# Side-chain swaps in a minibinder against a Nudix hydrolase domain

The starting design is a helical minibinder of 65 residues, aimed at a Nudix hydrolase domain-containing protein from Actinomycetota.

Target sequence: MTVIDRRAGRVLLLDRAGRVLLLHGGDPARPGKHWWFTPGGGLEPGETVAEAAARELFEETGLRARAGDLGAPVWRELTEFEFDGGHYRQDQEFFVLRVAEWQVDTAGMDATEQLTITEHRWWSAAEIEASTEEIFPRELATLLRAVSAGEVV

Starting design: SREEELRIIAAALQIGMLRYPEFAERMARKFGITEEGPDFYNYPEEELEELYRELQEFLREKRRQ

Here is the predicted structure of the unmutated complex.
């Protein structure tokens, strides 16, 4: 088993209704394992976390944002997951970006993403809470409600 | 439910601490909360309510600036 320590930047991309964009993907090493997750991914050499978040957002959704437009992160967690035979220990930070609406464009996904990411969907906090699907981060619905209710972002 | 409301309050406090260094300084000075990444989800209800009022006041002050 390969152990990979990684930092990542992620984006809670929110539409006018306060729904968050999630991507649906699987693990090529474990057929049938699927989950929903936020746009984002690991840092490349020389990137800040915000720069990685912005780059991954563009690659995965077509939406261009500057790292400065993401502001400070709203959530940080250390998470562990299996993917493609590797065990990841990932320190990741989540940013908020608001749009009125956005039509996802997947043309910028890399080869692995093209093979493993199969859907995208806008989710409300209520839909996340009601769902039986695996959705990450586990705190996502609570975070969405906190961001909306508290005006902290 | 009340349990859900408290979780939302705890999350809001975590966000406030992460987003606003001034709020984090106030929490350390006024309430002795100096740890990085406090576990607000495990705080008693009375403390959460007090801290949340402080966050709301901080945000109102920030908007006036």
């Amino acid at each position: 088993m390969t152990v990979i320590d990684r930092r990542a930047g992620r984006v809670l991309l929110l539409d006018r209704a306060g729904r968050v964009l999630l991507l649906h993907g699987g693990d090529p090493a474990r057929p049938g394992k699927h989950w929903w997750f936020t746009p984002g991914g690991g840092l490349e050499p020389g990137e800040t976390v915000a720069e990685a978040a912005a780059r991954e957002l563009f690659e995965e959704t077509g939406l261009r944002a500057r790292a400065g437009d993401l502001g400070a992160p709203v959530w940080r967690e250390l998470t562990e997951f299996e993917f493609d035979g590797g065990h990841y220990r990932q320190d990741q930070e989540f940013f908020v970006l608001r749009v009125a609406e956005w039509q996802v464009d997947t043309a910028g996904m890399d080869a692995t993403e093209q093979l493993t990411i199969t859907e995208h969907r806008w989710w409300s906090a209520a839909e996340i809470e009601a769902s039986t699907e695996e959705i990450f981060p586990r705190e996502l619905a609570t975070l969405l409600r906190a961001v909306s209710a508290g005006e902290v972002v | 439910s009340r349990e859900e409301e408290l979780r939302i309050i705890a999350a809001a406090l975590q966000i406030g601490m992460l987003r606003y260094p001034e709020f984090a300084e106030r929490m350390a000075r006024k309430f002795g909360i100096t740890e990085e990444g406090p576990d607000f989800y495990n705080y008693p209800e009375e403390e959460l309510e007090e801290l949340y009022r402080e966050l709301q006041e901080f945000l109102r002050e920030k908007r006036r600036q």

The binder's first helix lies across the target's Ala72 to Trp75 stretch and its last helix, which holds Arg145 and Ala146. The binder's third helix meets the target's tail at Glu151 and Val152, while a binder loop rests Tyr41 on target Trp75. All structures and binding effects here come from computation, not measurement.

Each trial starts from the best design so far, the current lead. Swaps are always in the binder.

## Trial 1: Ala12Ser and Leu55Met

Binder Ala12 grazes target Ala146 and Val152, and Leu55 packs on the same valine. In this variant, predicted recognition of the target is about equal to that of the current lead, so neither swap is kept.

Ser12 makes the same faint contacts, and Met55 still covers Val152. Both swaps roughly preserve size, which probably explains the tie.

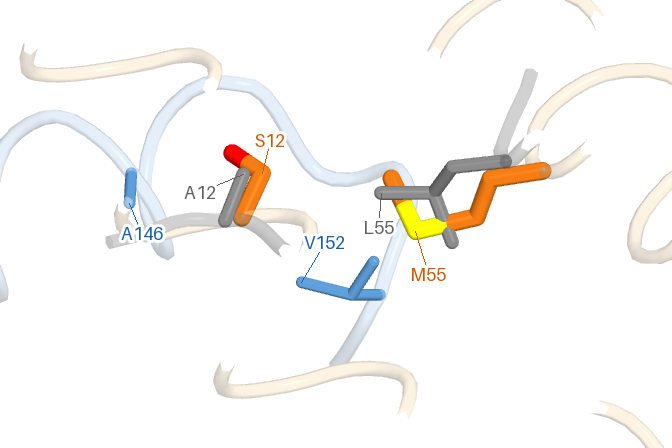
Ala12Ser and Leu55Met near target Ala146 and Val152, with old side chains gray, new ones orange and target residues blue. Only one of the repeated predictions is pictured each time, with dashes for its possible hydrogen bonds; only those that persist from model to model count as bonds in the text.

## Trial 2: Glu4Phe and Arg63Trp

Binder Glu4 forms a salt bridge with target Arg145, though it also lies near the like-charged Glu129. Arg63 pairs with target Glu151. The binder bearing these swaps is predicted to underperform the current lead.

No reliable placement emerges. Aromatic rings cannot replace either charge pair, which may be the cost.

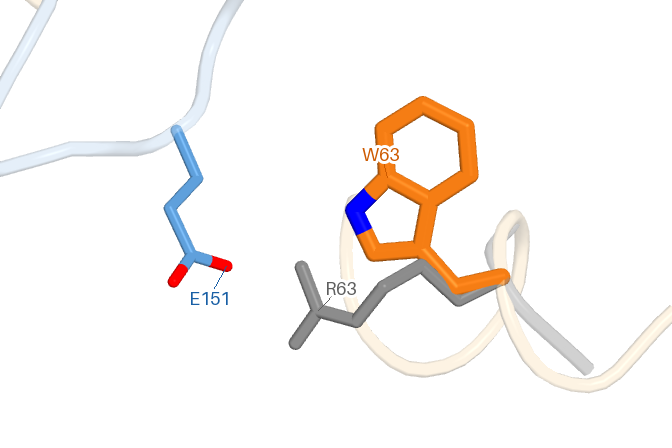
Arg63Trp beside target Glu151, with the variant laid onto the earlier design's pose.

## Trial 3: Leu18Tyr and Arg19Asp

Binder Leu18 packs on target Pro73, Val74 and Trp75. Arg19 hydrogen-bonds to the backbone of target Ala72 and leans on it and Val153. With these swaps, the modelled complex seems more loosely bound.

Its pose is uncertain. Tyrosine may crowd the leucine's patch, while short, charged aspartate probably cannot cover what arginine does.

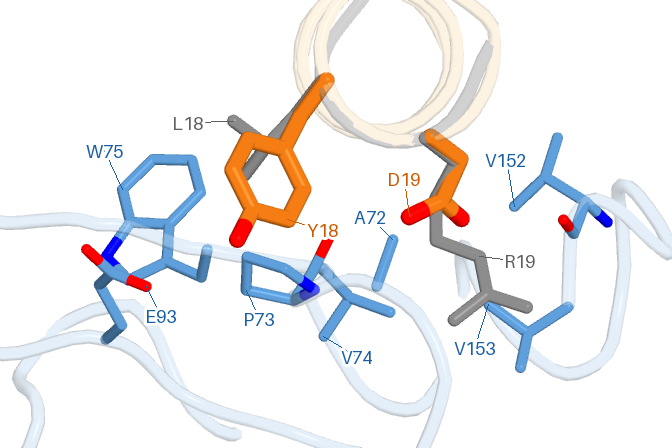
Leu18Tyr and Arg19Asp, overlaid on the earlier pose, near target Ala72 to Trp75 and Val153.

## Trial 4: Arg19Asn and Tyr52Ile

Binder Arg19 spans target Ala72 and Val153, whereas Tyr52 only brushes target Gly150. This pair is predicted to weaken affinity for the target.

The variant has no dependable pose. A short polar residue at 19 again accompanies a loss, suggesting that reach matters there, though the second swap clouds the reading.

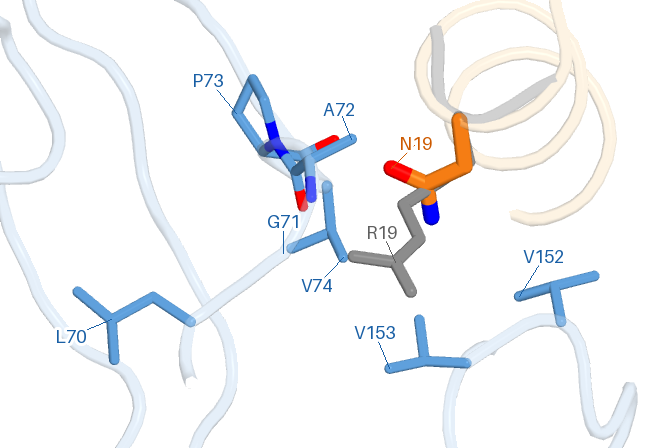
Arg19Asn, superimposed on the earlier pose, near target Ala72, Val74 and Val153.

## Trial 5: Ile8Asp, Ala11Leu and Leu18Tyr

Binder Ile8 packs on target Arg145 and Ala146, Ala11 skims target Thr142 and Ala146, and Leu18 covers target Pro73 to Trp75. Predicted recognition is poorer than in the current lead.

The binding arrangement is unresolved. Aspartate puts charge where a hydrophobic contact was, and the other swaps add bulk, so any of them could be responsible.

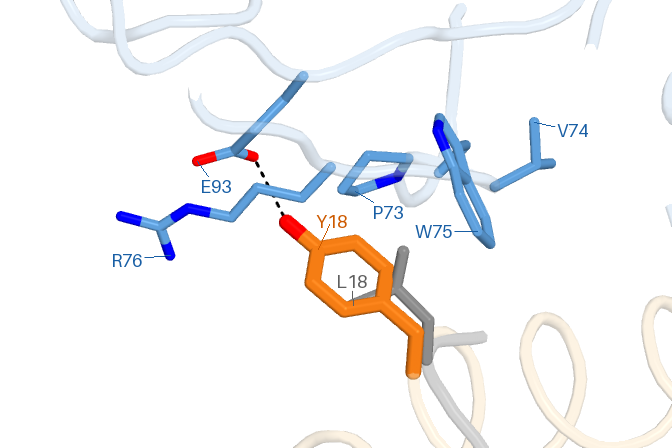
Leu18Tyr beside target Pro73, Val74 and Trp75.

## Trial 6: Ala12Arg and Gln14Met

Binder Ala12 hardly reaches target Ala146 and Val152, and Gln14 lies on target Trp75. The binder bearing these swaps is predicted to outperform the current lead by a wide margin, and it takes over.

Arg12 hydrogen-bonds to the backbone of target Arg145 and Ala146, packs on Ala146 and Val152, and forms a salt bridge with Glu151, which binder Arg63 releases. Arginine plausibly suits this spot because backbone carbonyls near a helix's end welcome a positive hydrogen-bond donor. Met14 offers Trp75 a less polar partner, and binder Arg7 and Tyr41 now engage target Glu139. The credit cannot be divided from this trial alone.

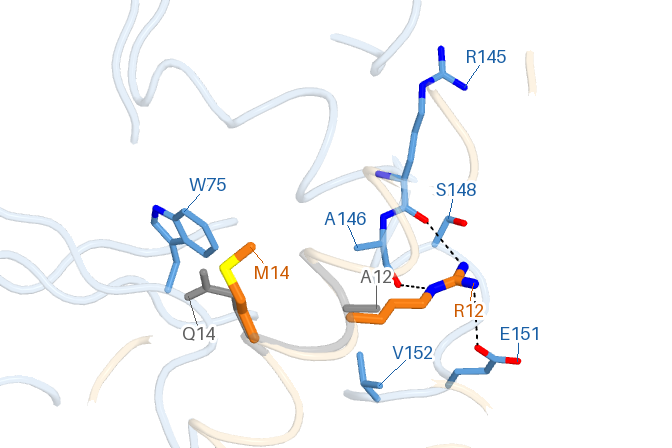
Ala12Arg and Gln14Met with target Trp75, Arg145, Ala146, Glu151 and Val152.

## Trial 7: Met14Leu, Tyr41Leu and Tyr52Arg

Binder Met14 sits on target Trp75, Tyr41 packs against and hydrogen-bonds to target Glu139, and Tyr52 now hydrogen-bonds to target Glu151. With these swaps, the modelled complex seems much more loosely bound.

Leu14 keeps its contact, but Leu41 and Arg52 find no steady partner. Binder Arg7 and Arg12 also lose their salt bridges, and Arg12 leaves target Val152. The damage probably reflects these scattered losses together.

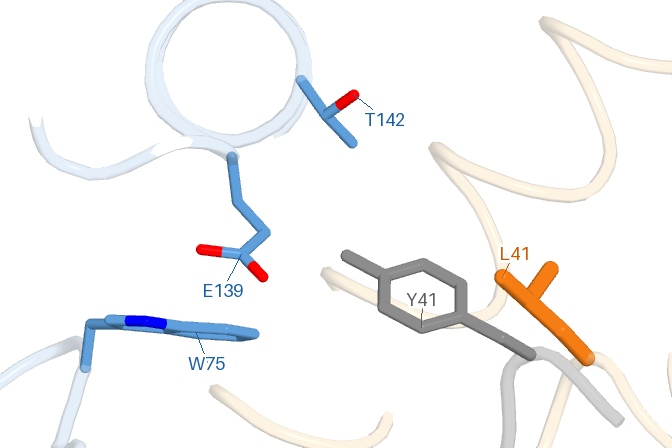
Tyr41Leu near target Trp75, Glu139 and Thr142.

## Trial 8: Tyr20Phe

Binder Tyr20 hydrogen-bonds to the backbone of target Val152. Removing its hydroxyl is predicted to weaken affinity.

Phe20 makes only glancing contact with that valine. Binder Arg19 picks up a bond to the Val152 backbone, apparently without making up the difference. Position 20 seems to need its own hydrogen-bonding group.

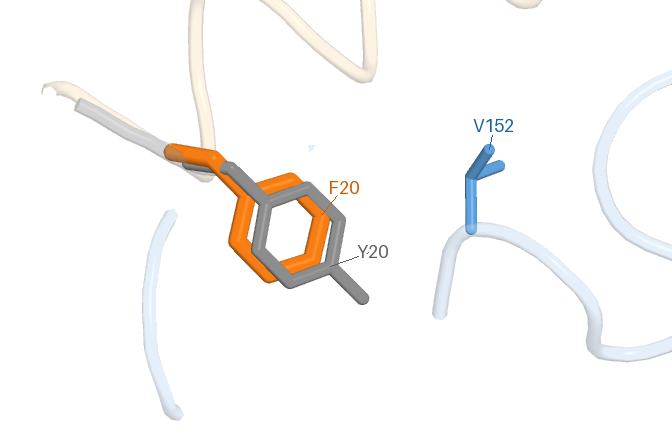
Tyr20Phe next to target Val152.

## Trial 9: Arg12Glu and Arg63Phe

Binder Arg12 ties together target Arg145, Ala146, Glu151 and Val152, while Arg63 now just grazes Glu151. In this variant, predicted recognition is far poorer than in the current lead.

No trustworthy pose is found. The charge reversal is the likelier cause, since glutamate would face backbone carbonyls and another acid without a hydrogen to donate.

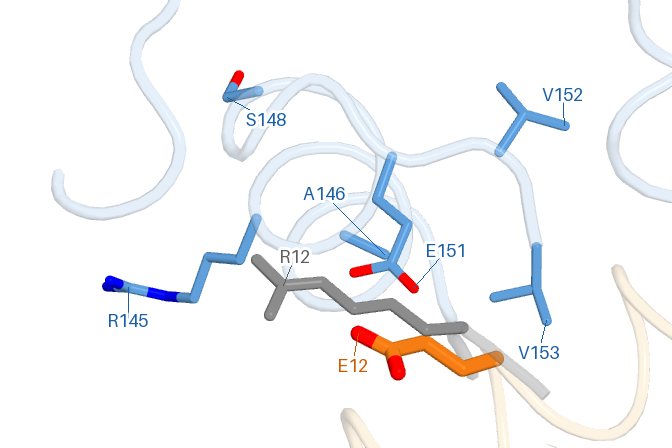
Arg12Glu near target Arg145, Ala146, Glu151 and Val152.

## Trial 10: Arg7Lys and Tyr52Ala

Binder Arg7 forms a salt bridge with target Glu139, and Tyr52 hydrogen-bonds to target Glu151. The binder bearing these swaps is predicted to fall far short of the current lead.

Lys7 merely brushes target Thr142, and Ala52 has no lasting contact. The Arg12 salt bridge and Tyr41 hydrogen bond also go. Keeping the charge at 7 does not preserve its pairing, and losing the ring at 52 may unsettle neighbouring side chains.

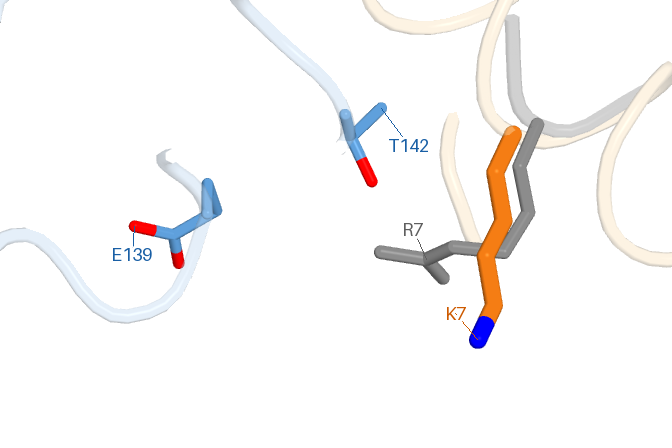
Arg7Lys near target Glu139 and Thr142.

## Trial 11: Leu18Val

Binder Leu18 rests on target Pro73, Val74 and Trp75. With valine there, the modelled complex seems more loosely bound.

Val18 touches the same residues, so the contacts alone do not explain this. Valine is shorter and less comfortable in a helix, and may fill the patch less well.

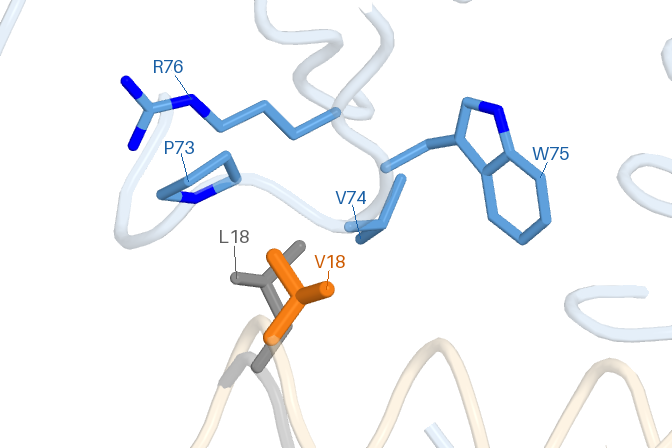
Leu18Val against target Pro73, Val74 and Trp75.

## Trial 12: Arg12His and Arg63Lys

Binder Arg12 bonds to the backbone of target Arg145 and Ala146 and pairs with Glu151, which Arg63 scarcely touches. These swaps are predicted to weaken affinity sharply.

The variant cannot be placed with confidence. Lysine is a mild change at a marginal contact, so suspicion falls on the shorter, mostly neutral histidine.

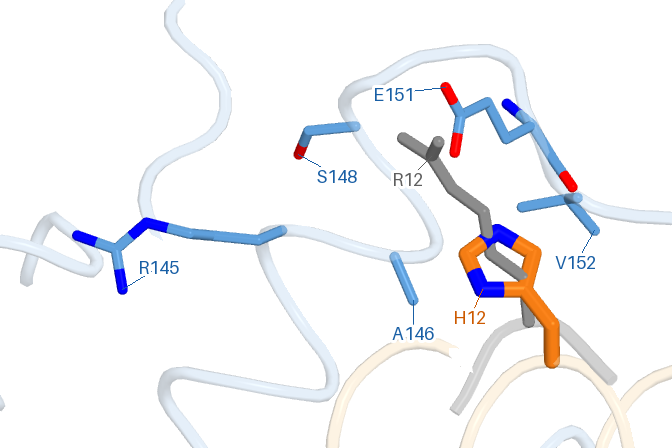
Arg12His near target Arg145, Ala146, Glu151 and Val152.

## Trial 13: Ile8Val, Ala11Phe and Leu59Phe

Binder Ile8 packs on target Arg145 and Ala146, Ala11 lightly touches target Thr142 and Ala146, and Leu59 covers target Val152. Predicted recognition is poorer than in the current lead.

Val8 keeps its partners, Phe11 reaches target Trp75, Glu139, Thr142 and Leu143, and Phe59 adds Glu151. However, binder Tyr41 leaves Glu139 and Arg12 loses its salt bridge. The new rings may be displacing useful contacts as they make their own.

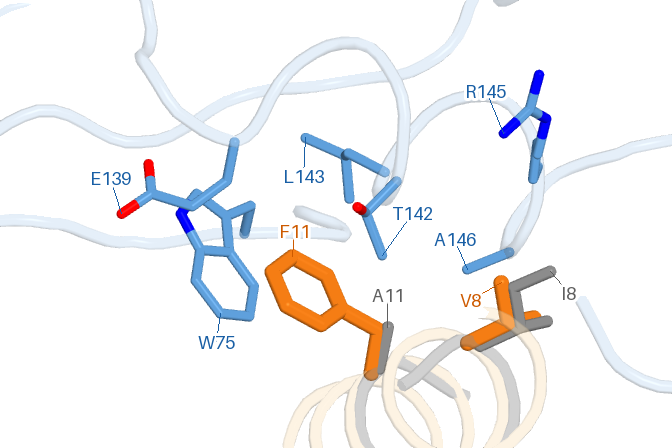
Ala11Phe and Ile8Val among target Trp75, Glu139, Thr142, Leu143, Arg145 and Ala146.

## Trial 14: Arg12His

Here binder Arg12, with its hold on target Arg145, Ala146, Glu151 and Val152, is changed alone. This binder is predicted to underperform the current lead badly.

Again there is no reliable pose. This swap is therefore enough to account for the loss in trial 12, probably because histidine lacks arginine's reach and steady charge.

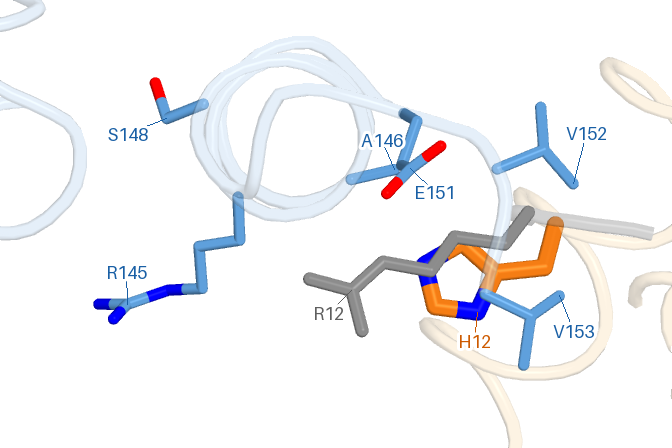
Arg12His alone, near target Arg145, Ala146, Glu151 and Val152.

## Trial 15: Tyr41Phe

Binder Tyr41 packs on target Glu139 and hydrogen-bonds to it. With phenylalanine there, the modelled complex seems more tightly bound, and this becomes the current lead.

Phe41 packs on both target Trp75 and Glu139, although the hydrogen bond and binder Arg7's salt bridge are gone. Without the hydroxyl, the ring may settle better against the tryptophan. Leucine lost contact here in trial 7, which hints that being hydrophobic is not enough.

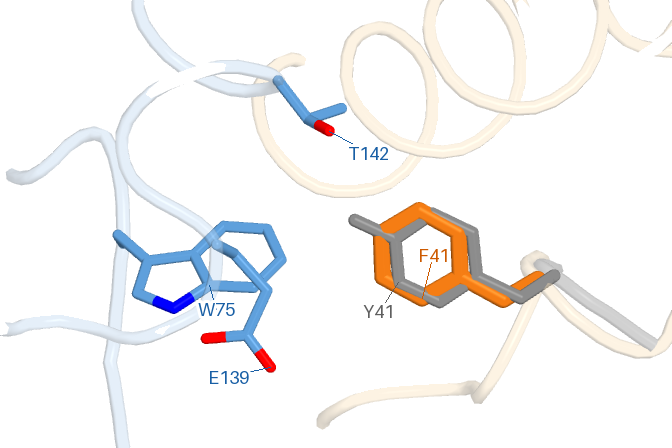
Tyr41Phe with target Trp75, Glu139 and Thr142.

## Trial 16: Ile8Asp and Arg12Leu

Binder Ile8 lies on target Arg145 and Ala146, and Arg12 bonds to their backbone while reaching Glu151 and Val152. This pair is predicted to weaken affinity greatly.

Asp8 gains a salt bridge with Arg145, as does binder Glu36 with target Arg76, but Leu12 retains only packing on Ala146. The new charge pairs seem poor compensation for the lost backbone bonds and packing.

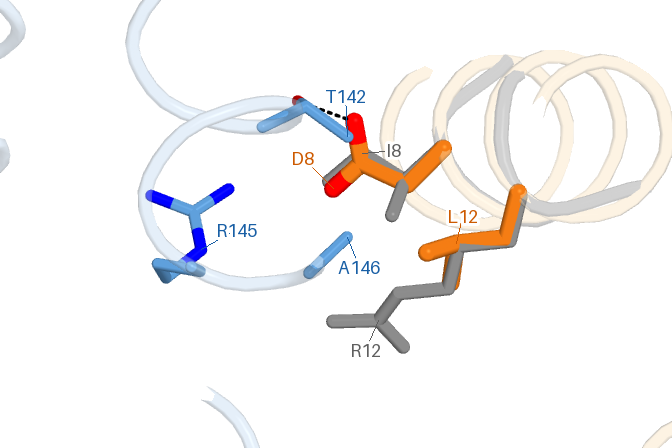
Arg12Leu and Ile8Asp near target Thr142, Arg145 and Ala146, with the old binder laid onto the new pose.

## Trial 17: Arg19Tyr, Tyr20His and Asn42Gly

Binder Arg19 contacts target Ala72 and Val153, Tyr20 bonds to the backbone of target Val152, and Asn42 has no steady target partner. Predicted recognition is improved over the current lead, and all three swaps are kept.

Tyr19 gives up the backbone bond to Ala72 but packs on Ala72, Val74 and Val153, a nonpolar patch that should suit a ring. His20 preserves the bond that phenylalanine could not make. Gly42 stays off the target, so any effect is presumably through the loop's shape. No swap here can be credited alone.

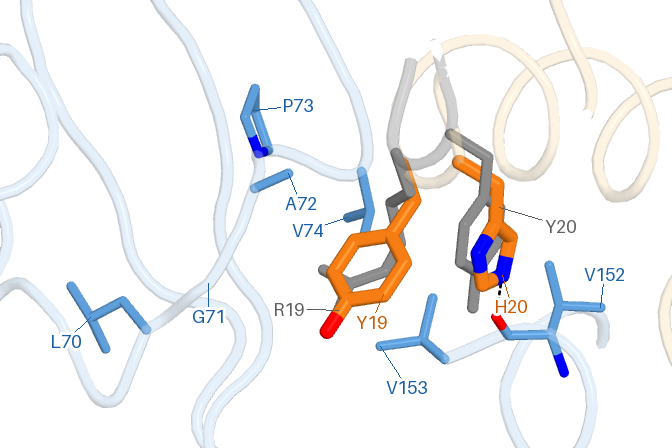
Arg19Tyr and Tyr20His near target Ala72, Val74, Val152 and Val153.

## What this target wants

The best design overall comes from trial 17 and carries Ala12Arg, Gln14Met, Arg19Tyr, Tyr20His, Tyr41Phe and Asn42Gly. It is predicted to bind far better than the start, with a confidently modelled interface.

Final design: SREEELRIIAARLMIGMLYHPEFAERMARKFGITEEGPDFFGYPEEELEELYRELQEFLREKRRQ

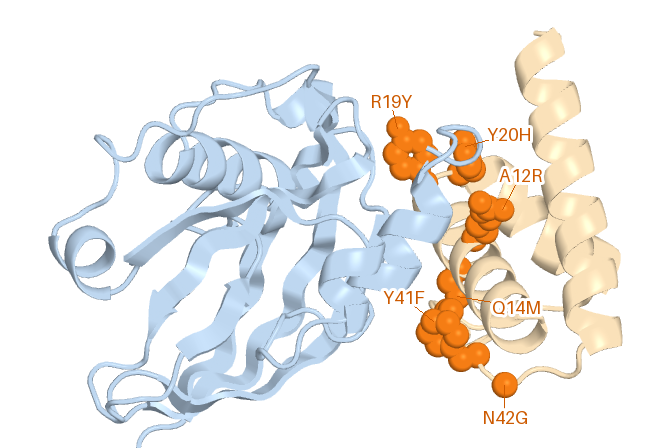
The whole final complex, with the target pale blue, the binder pale orange and side chains that differ from the start as orange spheres.

The predictions most clearly favor arginine at binder position 12, bonding to the backbone of target Arg145 and Ala146. Its salt bridge to Glu151 is absent from the final model, so backbone bonding and packing may matter more. They also favor a hydrogen-bond donor at binder position 20, histidine or tyrosine, for the backbone of target Val152.

Elsewhere, the favored contacts are largely nonpolar. Binder Met14, Leu18 and Phe41 gather around target Trp75, Ile15 and Tyr19 cover target Val74 and the tail valines, Ile8 lies on target Arg145 and Ala146, and Leu59 rests on target Glu151 and Val152.

The predictions argue directly against histidine at binder position 12, valine at 18 and phenylalanine at 20. Less certainly, because the swaps came in groups, they disfavor glutamate or leucine at 12, aspartate at 8, bulk at 11, tyrosine at 18, short polar residues at 19 and replacing Tyr52.